# Designing a minibinder against a TonB C-terminal domain-containing protein

The target is a TonB C-terminal domain-containing protein from unclassified Candidatus Rokubacteria.

Target sequence: MAGTRHTALAAPTPAPAESGAAYGGYLAEVRRRIQEALRYPQAARRRGLSGTVQIEILIEPDGAIGGVTLATSSSHRLLDEAALDTVRRLAPTPFPADLIRRPLRVKLPVVFELR

Starting binder: MIVYFDDEEYDRTLDLLESIRELSPKYRELFTRLAYADEDENGYLYVDVSEDLAKAFEELKEYVKNQ

A model of the two together, with the target as the first chain:
């Protein structure tokens, strides 16, 4: 049931994240860095809040975050704000030498789990 | 400066700040610092802030205690 495969065909010029099979490793690293930098607000923990925030980010060709917006709320303002704040503070993630540096617009999940 | 909160002080101060955080940059900062408070190994909640913010937190704790 869960078909999670990316499209098999690589475009000659990379398009938005959907056609970015070549960028999968880079985007996994960006997501890892977001999750590593994430701070669970004490307020959210005490209120037992958990969930996933879907964010849409613009990554500049130098690897810096050019912008971030909320794509899907976790239903908790505290978690949504924490995710956005974390991404806005992220240091640039350099592109590997074997990838063309270009703007990327992608949706990424930010996960808040208790325990 | 370190300001400690017991559970009731924390919850009530946080609720107050959440309701007023849009009224000034100072209340917004106080809310954010409290929302990200640390917990020591004994379970006590605390923030480590400037003297000015610490004074504001102590006043807020007294205010909510008297409500």
């Amino acid at each position: 049931m869960a078909g999670t495969r990316h499209t098999a065909l690589a475009a000659p010029t990379p398009a938005p994240a959907e056609s970015g099979a070549a960028y999968g490793g880079y985007l996994a690293e960006v997501r890892r860095r977001i999750q590593e930098a994430l701070r669970y607000p004490q307020a959210a923990r005490r209120r037992g809040l958990s969930g996933t925030v879907q964010i849409e980010i613009l990554i500049e060709p130098d690897g810096a975050i050019g912008g971030v917006t909320l794509a899907t709320s976790s239903s908790h303002r505290l978690l949504d704000e924490a995710a956005l704040d974390t991404v806005r503070r992220l240091a640039p993630t350099p592109f590997p030498a074997d990838l063309i540096r270009r703007p990327l617009r992608v949706k990424l999940p930010v996960v808040f789990e208790l325990r | 400066m370190i300001v400690y909160f017991d559970d009731e002080e924390y919850d009530r101060t946080l609720d107050l700040l959440e309701s007023i955080r849009e009224l000034s940059p100072k209340y917004r900062e106080l809310f954010t610092r409290l929302a990200y408070a640390d917990e020591d190994e004994n379970g006590y909640l605390y923030v480590d802030v400037s003297e000015d913010l610490a004074k504001a937190f102590e006043e807020l704790k007294e205010y909510v205690k008297n409500q």

Every structure and outcome here is computed, and none rests on a measurement.

Design 1. The starting binder is the first reference. D15H and E18D alter two acids on its first helix, both salt-bridged to target Arg47. This variant is predicted to bind less tightly than the reference. Neither new residue keeps a stable contact, probably because histidine lacks the negative charge and aspartate has a shorter reach than glutamate.

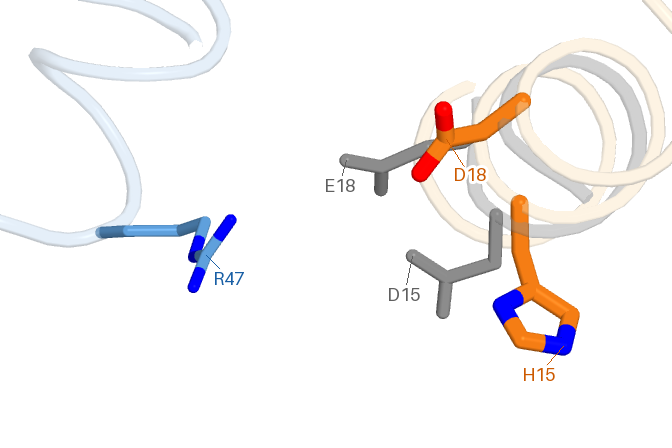
D15H and E18D near target Arg47, with old side chains in gray, new ones in orange and target residues in blue. The close-ups each come from a single predicted structure, whose polar contacts are dashed; the text goes by what most predictions agree on, which may be fewer bonds.

Design 2. E22I, A35M and A37G change binder Glu22, which pairs with target Arg77; Ala35, whose backbone hydrogen-bonds to that of target Gln42 and Ala43; and Ala37, which grazes Gln42. The target is expected to find this a looser partner. Met35 keeps the backbone bonds and lies against target Pro41 and Leu78, but Ile22 loses the salt bridge. That loss, or glycine's flexibility, may outweigh the added contacts.

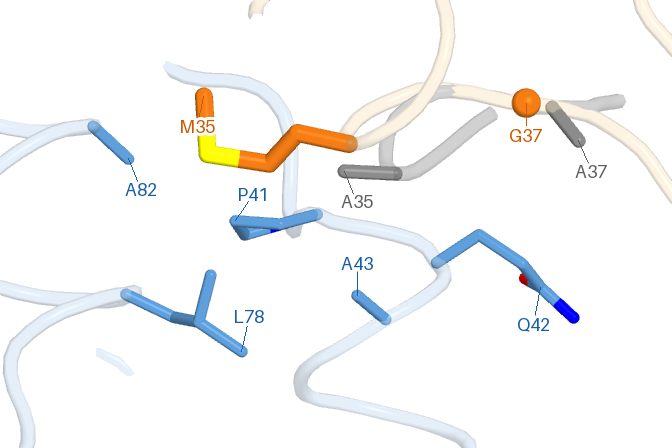
A35M and A37G with target Pro41, Gln42, Ala43 and Leu78.

Design 3. E18Q neutralizes a partner of target Arg47, E39T changes a strand residue that brushes target Gln42, and L45H replaces a leucine resting on target Gln42 and Arg46. My prediction is that these mutations weaken binding greatly. No reliable complex emerges. Lost charge pairing and poorer packing could both contribute.

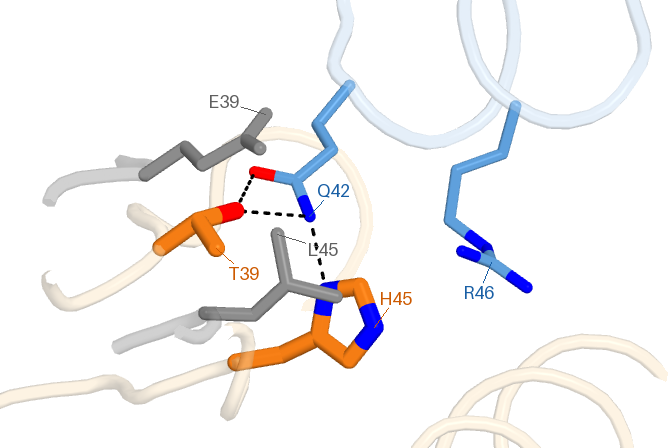
L45H and E39T beside target Gln42 and Arg46.

Design 4. D7N removes an acid paired with target Arg46, while A37P and D38A alter residues that hardly reach target Gln42. In the model, this variant binds far less tightly than the reference. Its placement is uncertain, so the missing charge and proline's constraint on the loop are only possible causes.

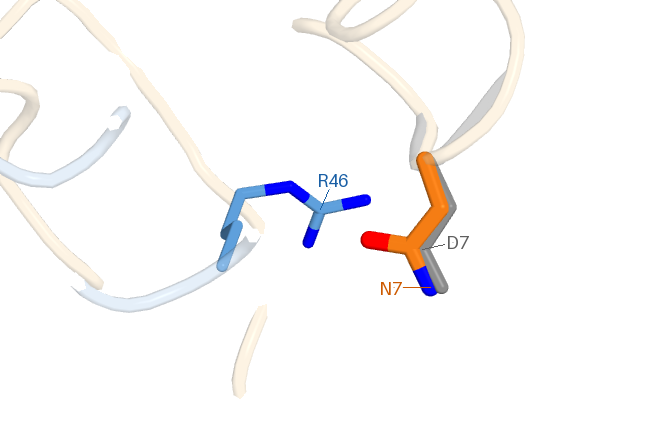
D7N near target Arg46, overlaid on the reference pose.

Design 5. D11N, F31W and Y36L affect the binder's Asp11 salt bridge to target Arg46, its Phe31 contact with target Leu78, and its Tyr36 contact with target Arg39 and Pro41. Together they make a much looser predicted partner. With no dependable bound structure, the effect of lost charge cannot be separated from that of reshaping the aromatic positions.

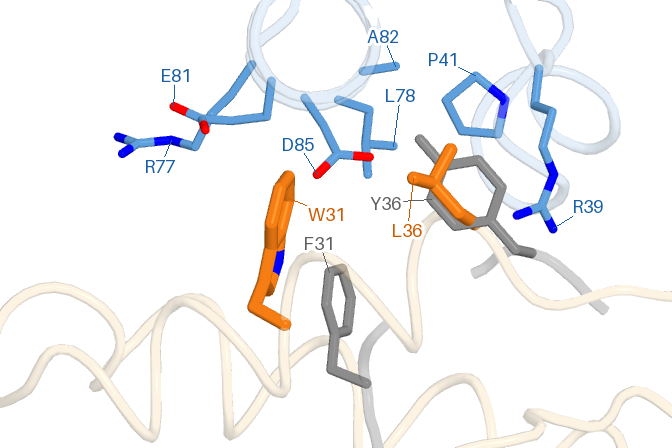
Y36L and F31W with target Arg39, Pro41, Leu78 and nearby residues.

Design 6. F31L shrinks the second-helix residue touching target Leu78, and A37T enlarges a loop residue at the edge of target Gln42. I expect these mutations to weaken binding sharply. The model finds no convincing arrangement. Leucine may fail to fill the ring's space, or branched threonine may disturb the loop.

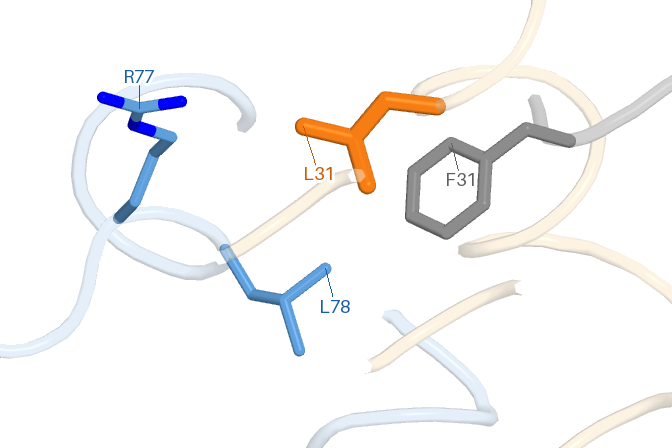
F31L beside target Arg77 and Leu78.

Design 7. E39R reverses the charge of the strand residue skimming target Gln42, and L60A trims a third-helix residue with no lasting target contact. The variant is predicted to bind more tightly and becomes the reference. Binder Asp7 now also packs against target Arg46, while Leu45 loses that contact. The binder's new Arg39 lies near the same positive Arg46, which is normally unfavorable, so the contacts do not readily explain the gain.

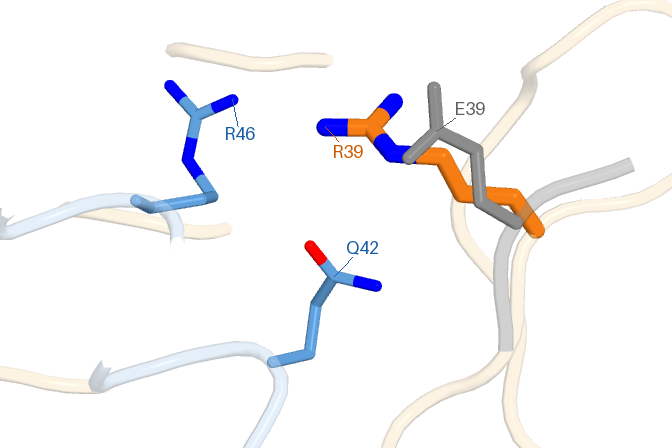
E39R with target Gln42 and Arg46.

Design 8. E18W replaces an acid paired with target Arg47, and R39Q removes the binder's positive charge near target Arg46. With these built in, the target is expected to find a far looser partner. Trp18 leans on target Arg77, binder Glu22 loses its bridge to that arginine, and Gln39 only grazes target Gln42. Aromatic packing seems a poor substitute for charge pairing here, though R39Q may share the cost.

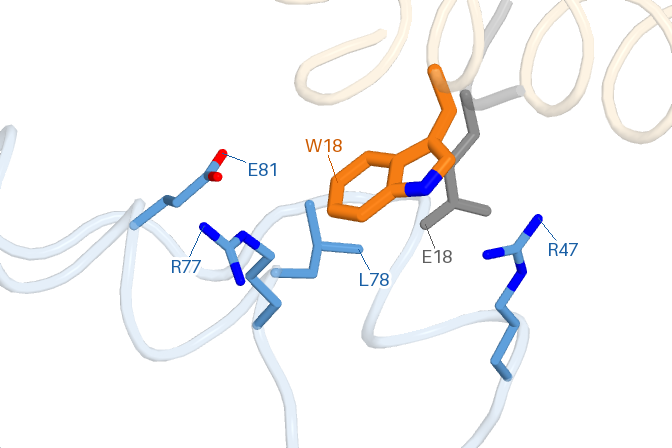
E18W among target Arg47, Arg77, Leu78 and Glu81.

Design 9. D7G deletes a side chain that packs and pairs with target Arg46, while R39E returns the binder arginine near Arg46 to glutamate. My prediction is much weaker binding. No trustworthy complex is found. Undoing E39R may matter, but the two mutations cannot be judged separately.

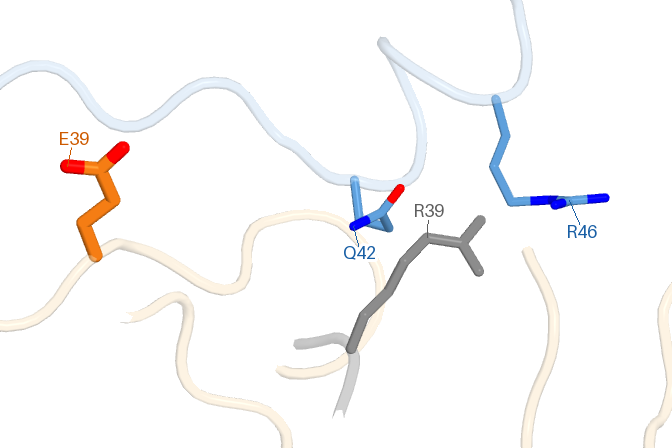
R39E near target Gln42 and Arg46, overlaid on the reference pose.

Design 10. Y10E replaces a tyrosine that hydrogen-bonds to the target's Ala43 backbone and lies against Arg46. E22K reverses an acid paired with target Arg77, and Y36V shrinks the residue covering target Arg39 and Pro41. Computed binding is far looser than the reference's. The binder has no clear placement, plausibly because two rings are gone and lysine would repel Arg77.

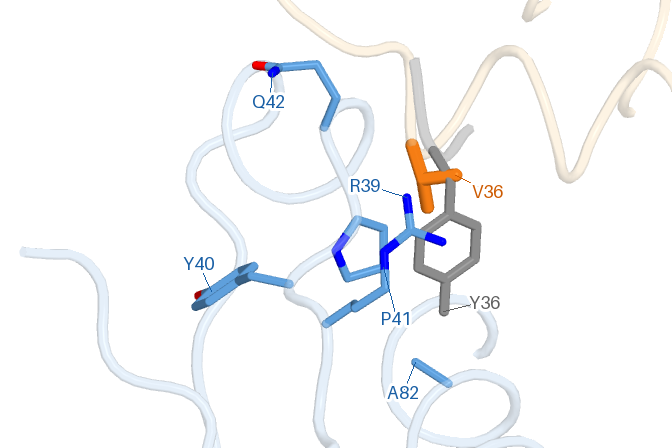
Y36V near target Arg39, Tyr40 and Pro41, overlaid on the reference pose.

Design 11. L14F enlarges a first-helix residue touching target Ala43, and R21E reverses an arginine that sits near target Arg77 and pairs with target Glu81. The predicted result is a much looser partner. The bound geometry is unresolved, although repulsion between binder Glu21 and target Glu81 is a reasonable suspect.

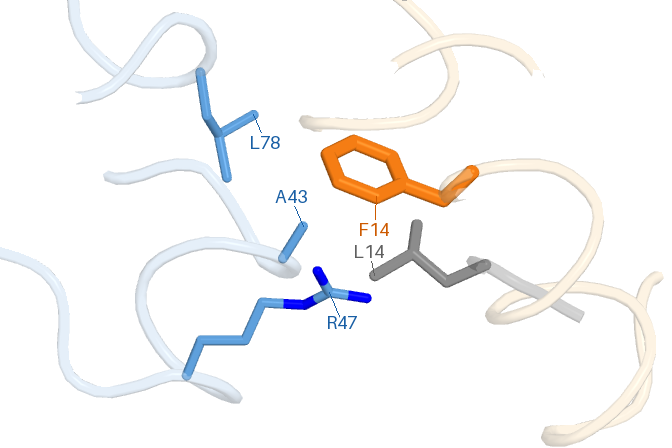
L14F with target Ala43, Arg47 and Leu78.

Design 12. L14F, at the contact with target Ala43, now comes with F31Y, at the contact with target Leu78, and T32R, at a position with no stable contact. I expect this set to strengthen binding, and it becomes the reference. Phe14 spans target Ala43, Arg47 and Leu78, Tyr31 hydrogen-bonds to target Glu81, and Arg32 pairs with target Asp85. Wider packing and new polar bonds may all help. Since Phe14 fits here, R21E looks the likelier problem in design 11.

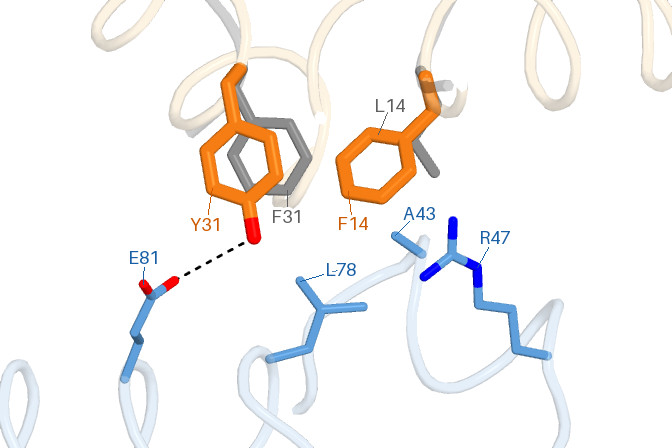
L14F and F31Y with target Ala43, Arg47, Leu78 and Glu81.

Design 13. R21N, Y36H and L45E change, respectively, the partner of target Glu81, the ring on target Arg39 and Pro41, and the leucine on target Gln42. This variant is modelled as binding less tightly than the reference. Asn21 hydrogen-bonds to target Arg77, His36 retains Pro41 and makes a backbone hydrogen bond with target Arg39, and Glu45 bonds to target Gln42 and Arg46. Polar groups must shed water to interact, so these gains may not repay the lost Glu81 bridge and tyrosine packing.

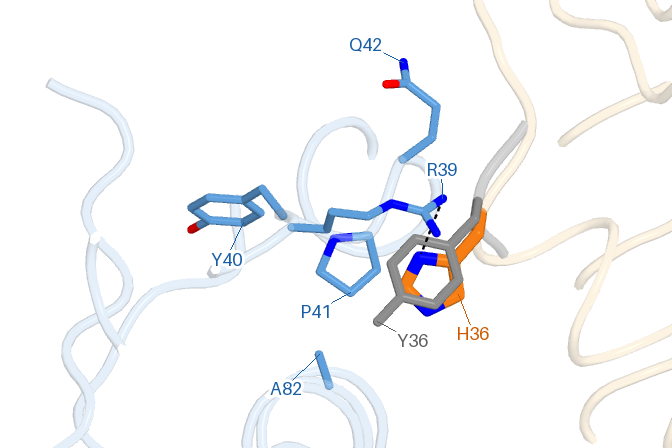
Y36H beside target Arg39, Tyr40, Pro41 and Gln42.

Design 14. D7G removes the aspartate that packs and pairs with target Arg46, while D6T and L34A change residues without lasting target contacts. The target is predicted to find this a tighter partner, and it becomes the reference. Gly7 makes a backbone hydrogen bond with Arg46, and binder Tyr31 gains packing against target Leu78. The binder may settle more snugly, though no single mutation can be credited. Unlike design 9, this combination tolerates D7G.

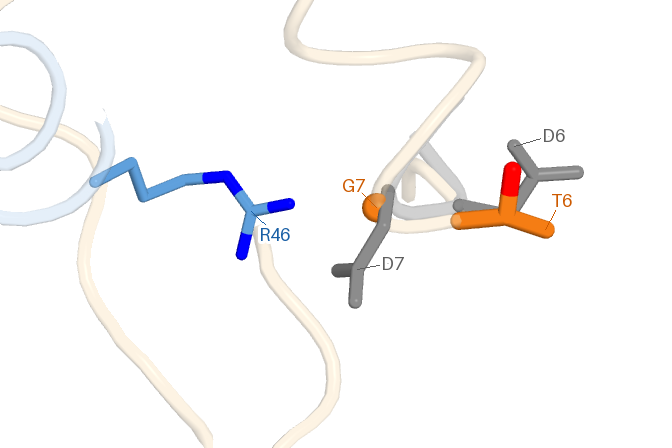
D7G and D6T near target Arg46.

Design 15. D15S and E18Y replace both acids paired with target Arg47. My prediction is that binding weakens greatly. The model cannot place the binder reliably. As in design 1, the likely cause is that Arg47 loses its charged partners, for which hydroxyl groups are weak substitutes.

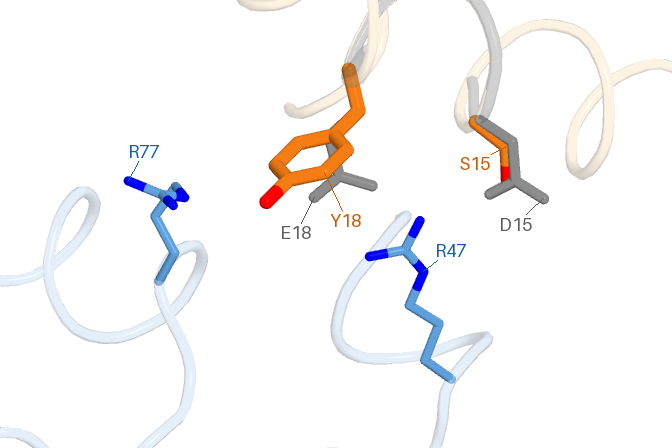
E18Y and D15S near target Arg47 and Arg77, overlaid on the reference pose.

Design 16. E18L removes a bridge to target Arg47, R21Y replaces an arginine now lying against target Arg77, and Y36I removes the ring on target Arg39 and Pro41. The variant is expected to bind far less tightly than the reference. No credible complex results, consistent with a need for Glu18, Tyr36 or both.

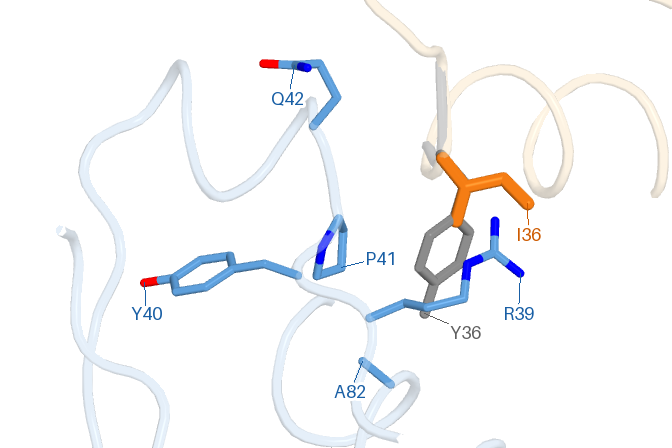
Y36I near target Arg39, Tyr40 and Pro41, overlaid on the reference pose.

Design 17. F14L removes the ring spanning target Ala43, Arg47 and Leu78, D15E lengthens an acid paired with Arg47, and D38L changes a residue brushing target Gln42. These mutations give a much looser computed partner. Leu14 reaches only Ala43, Glu15 and Leu38 hold no stable contact, and binder Tyr10 and Tyr31 lose packing. Binder Arg21 and Glu22 regain salt bridges, apparently too little to offset the poorer fit.

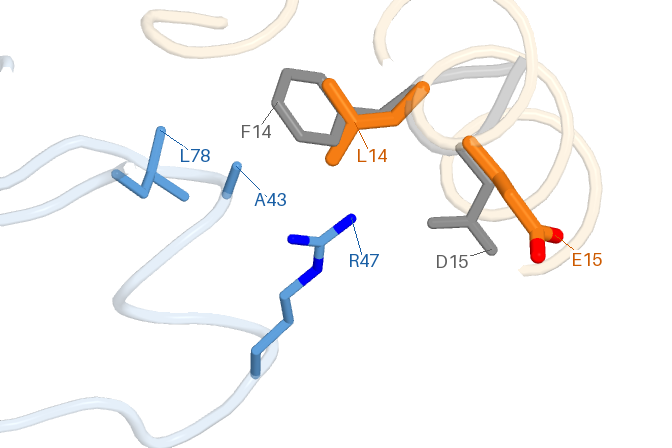
F14L and D15E with target Ala43, Arg47 and Leu78.

Design 14 is the best overall, with a confidently modelled interface and far better predicted binding than the start. It carries D6T, D7G, L14F, F31Y, T32R, L34A, E39R and L60A.

Final binder: MIVYFTGEEYDRTFDLLESIRELSPKYRELYRRAAYADRDENGYLYVDVSEDLAKAFEEAKEYVKNQ

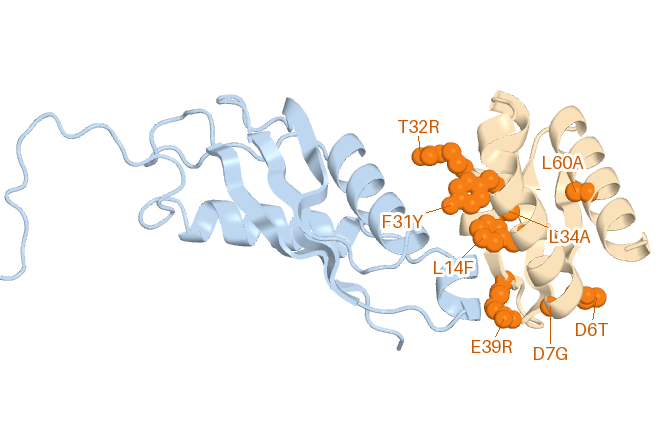
The final complex, with the target in pale blue, the binder in pale orange and side chains that differ from the start as orange spheres.

The predictions favor acids facing the target's helical arginines: binder Asp11 for Arg46, and Asp15 and Glu18 for Arg47. Length seems to matter as well as charge. They also favor aromatic rings, with binder Tyr10 on target Ala43 and Arg46, Phe14 across Ala43, Arg47 and Leu78, Tyr31 on Leu78 and Glu81, and Tyr36 on target Arg39 and Pro41. The binder's Ala35 backbone bonds to target Gln42 and Ala43, and its Leu45 adds nonpolar packing against Gln42 and Arg46.

The favored designs keep arginine at binder positions 21 and 39 despite nearby positive charges, whereas the salt bridges from positions 7, 22 and 32 are absent from the final model. The predictions discourage altering the acids around target Arg47 or swapping interface rings for smaller side chains, although each of these lessons comes from mutations made in combination.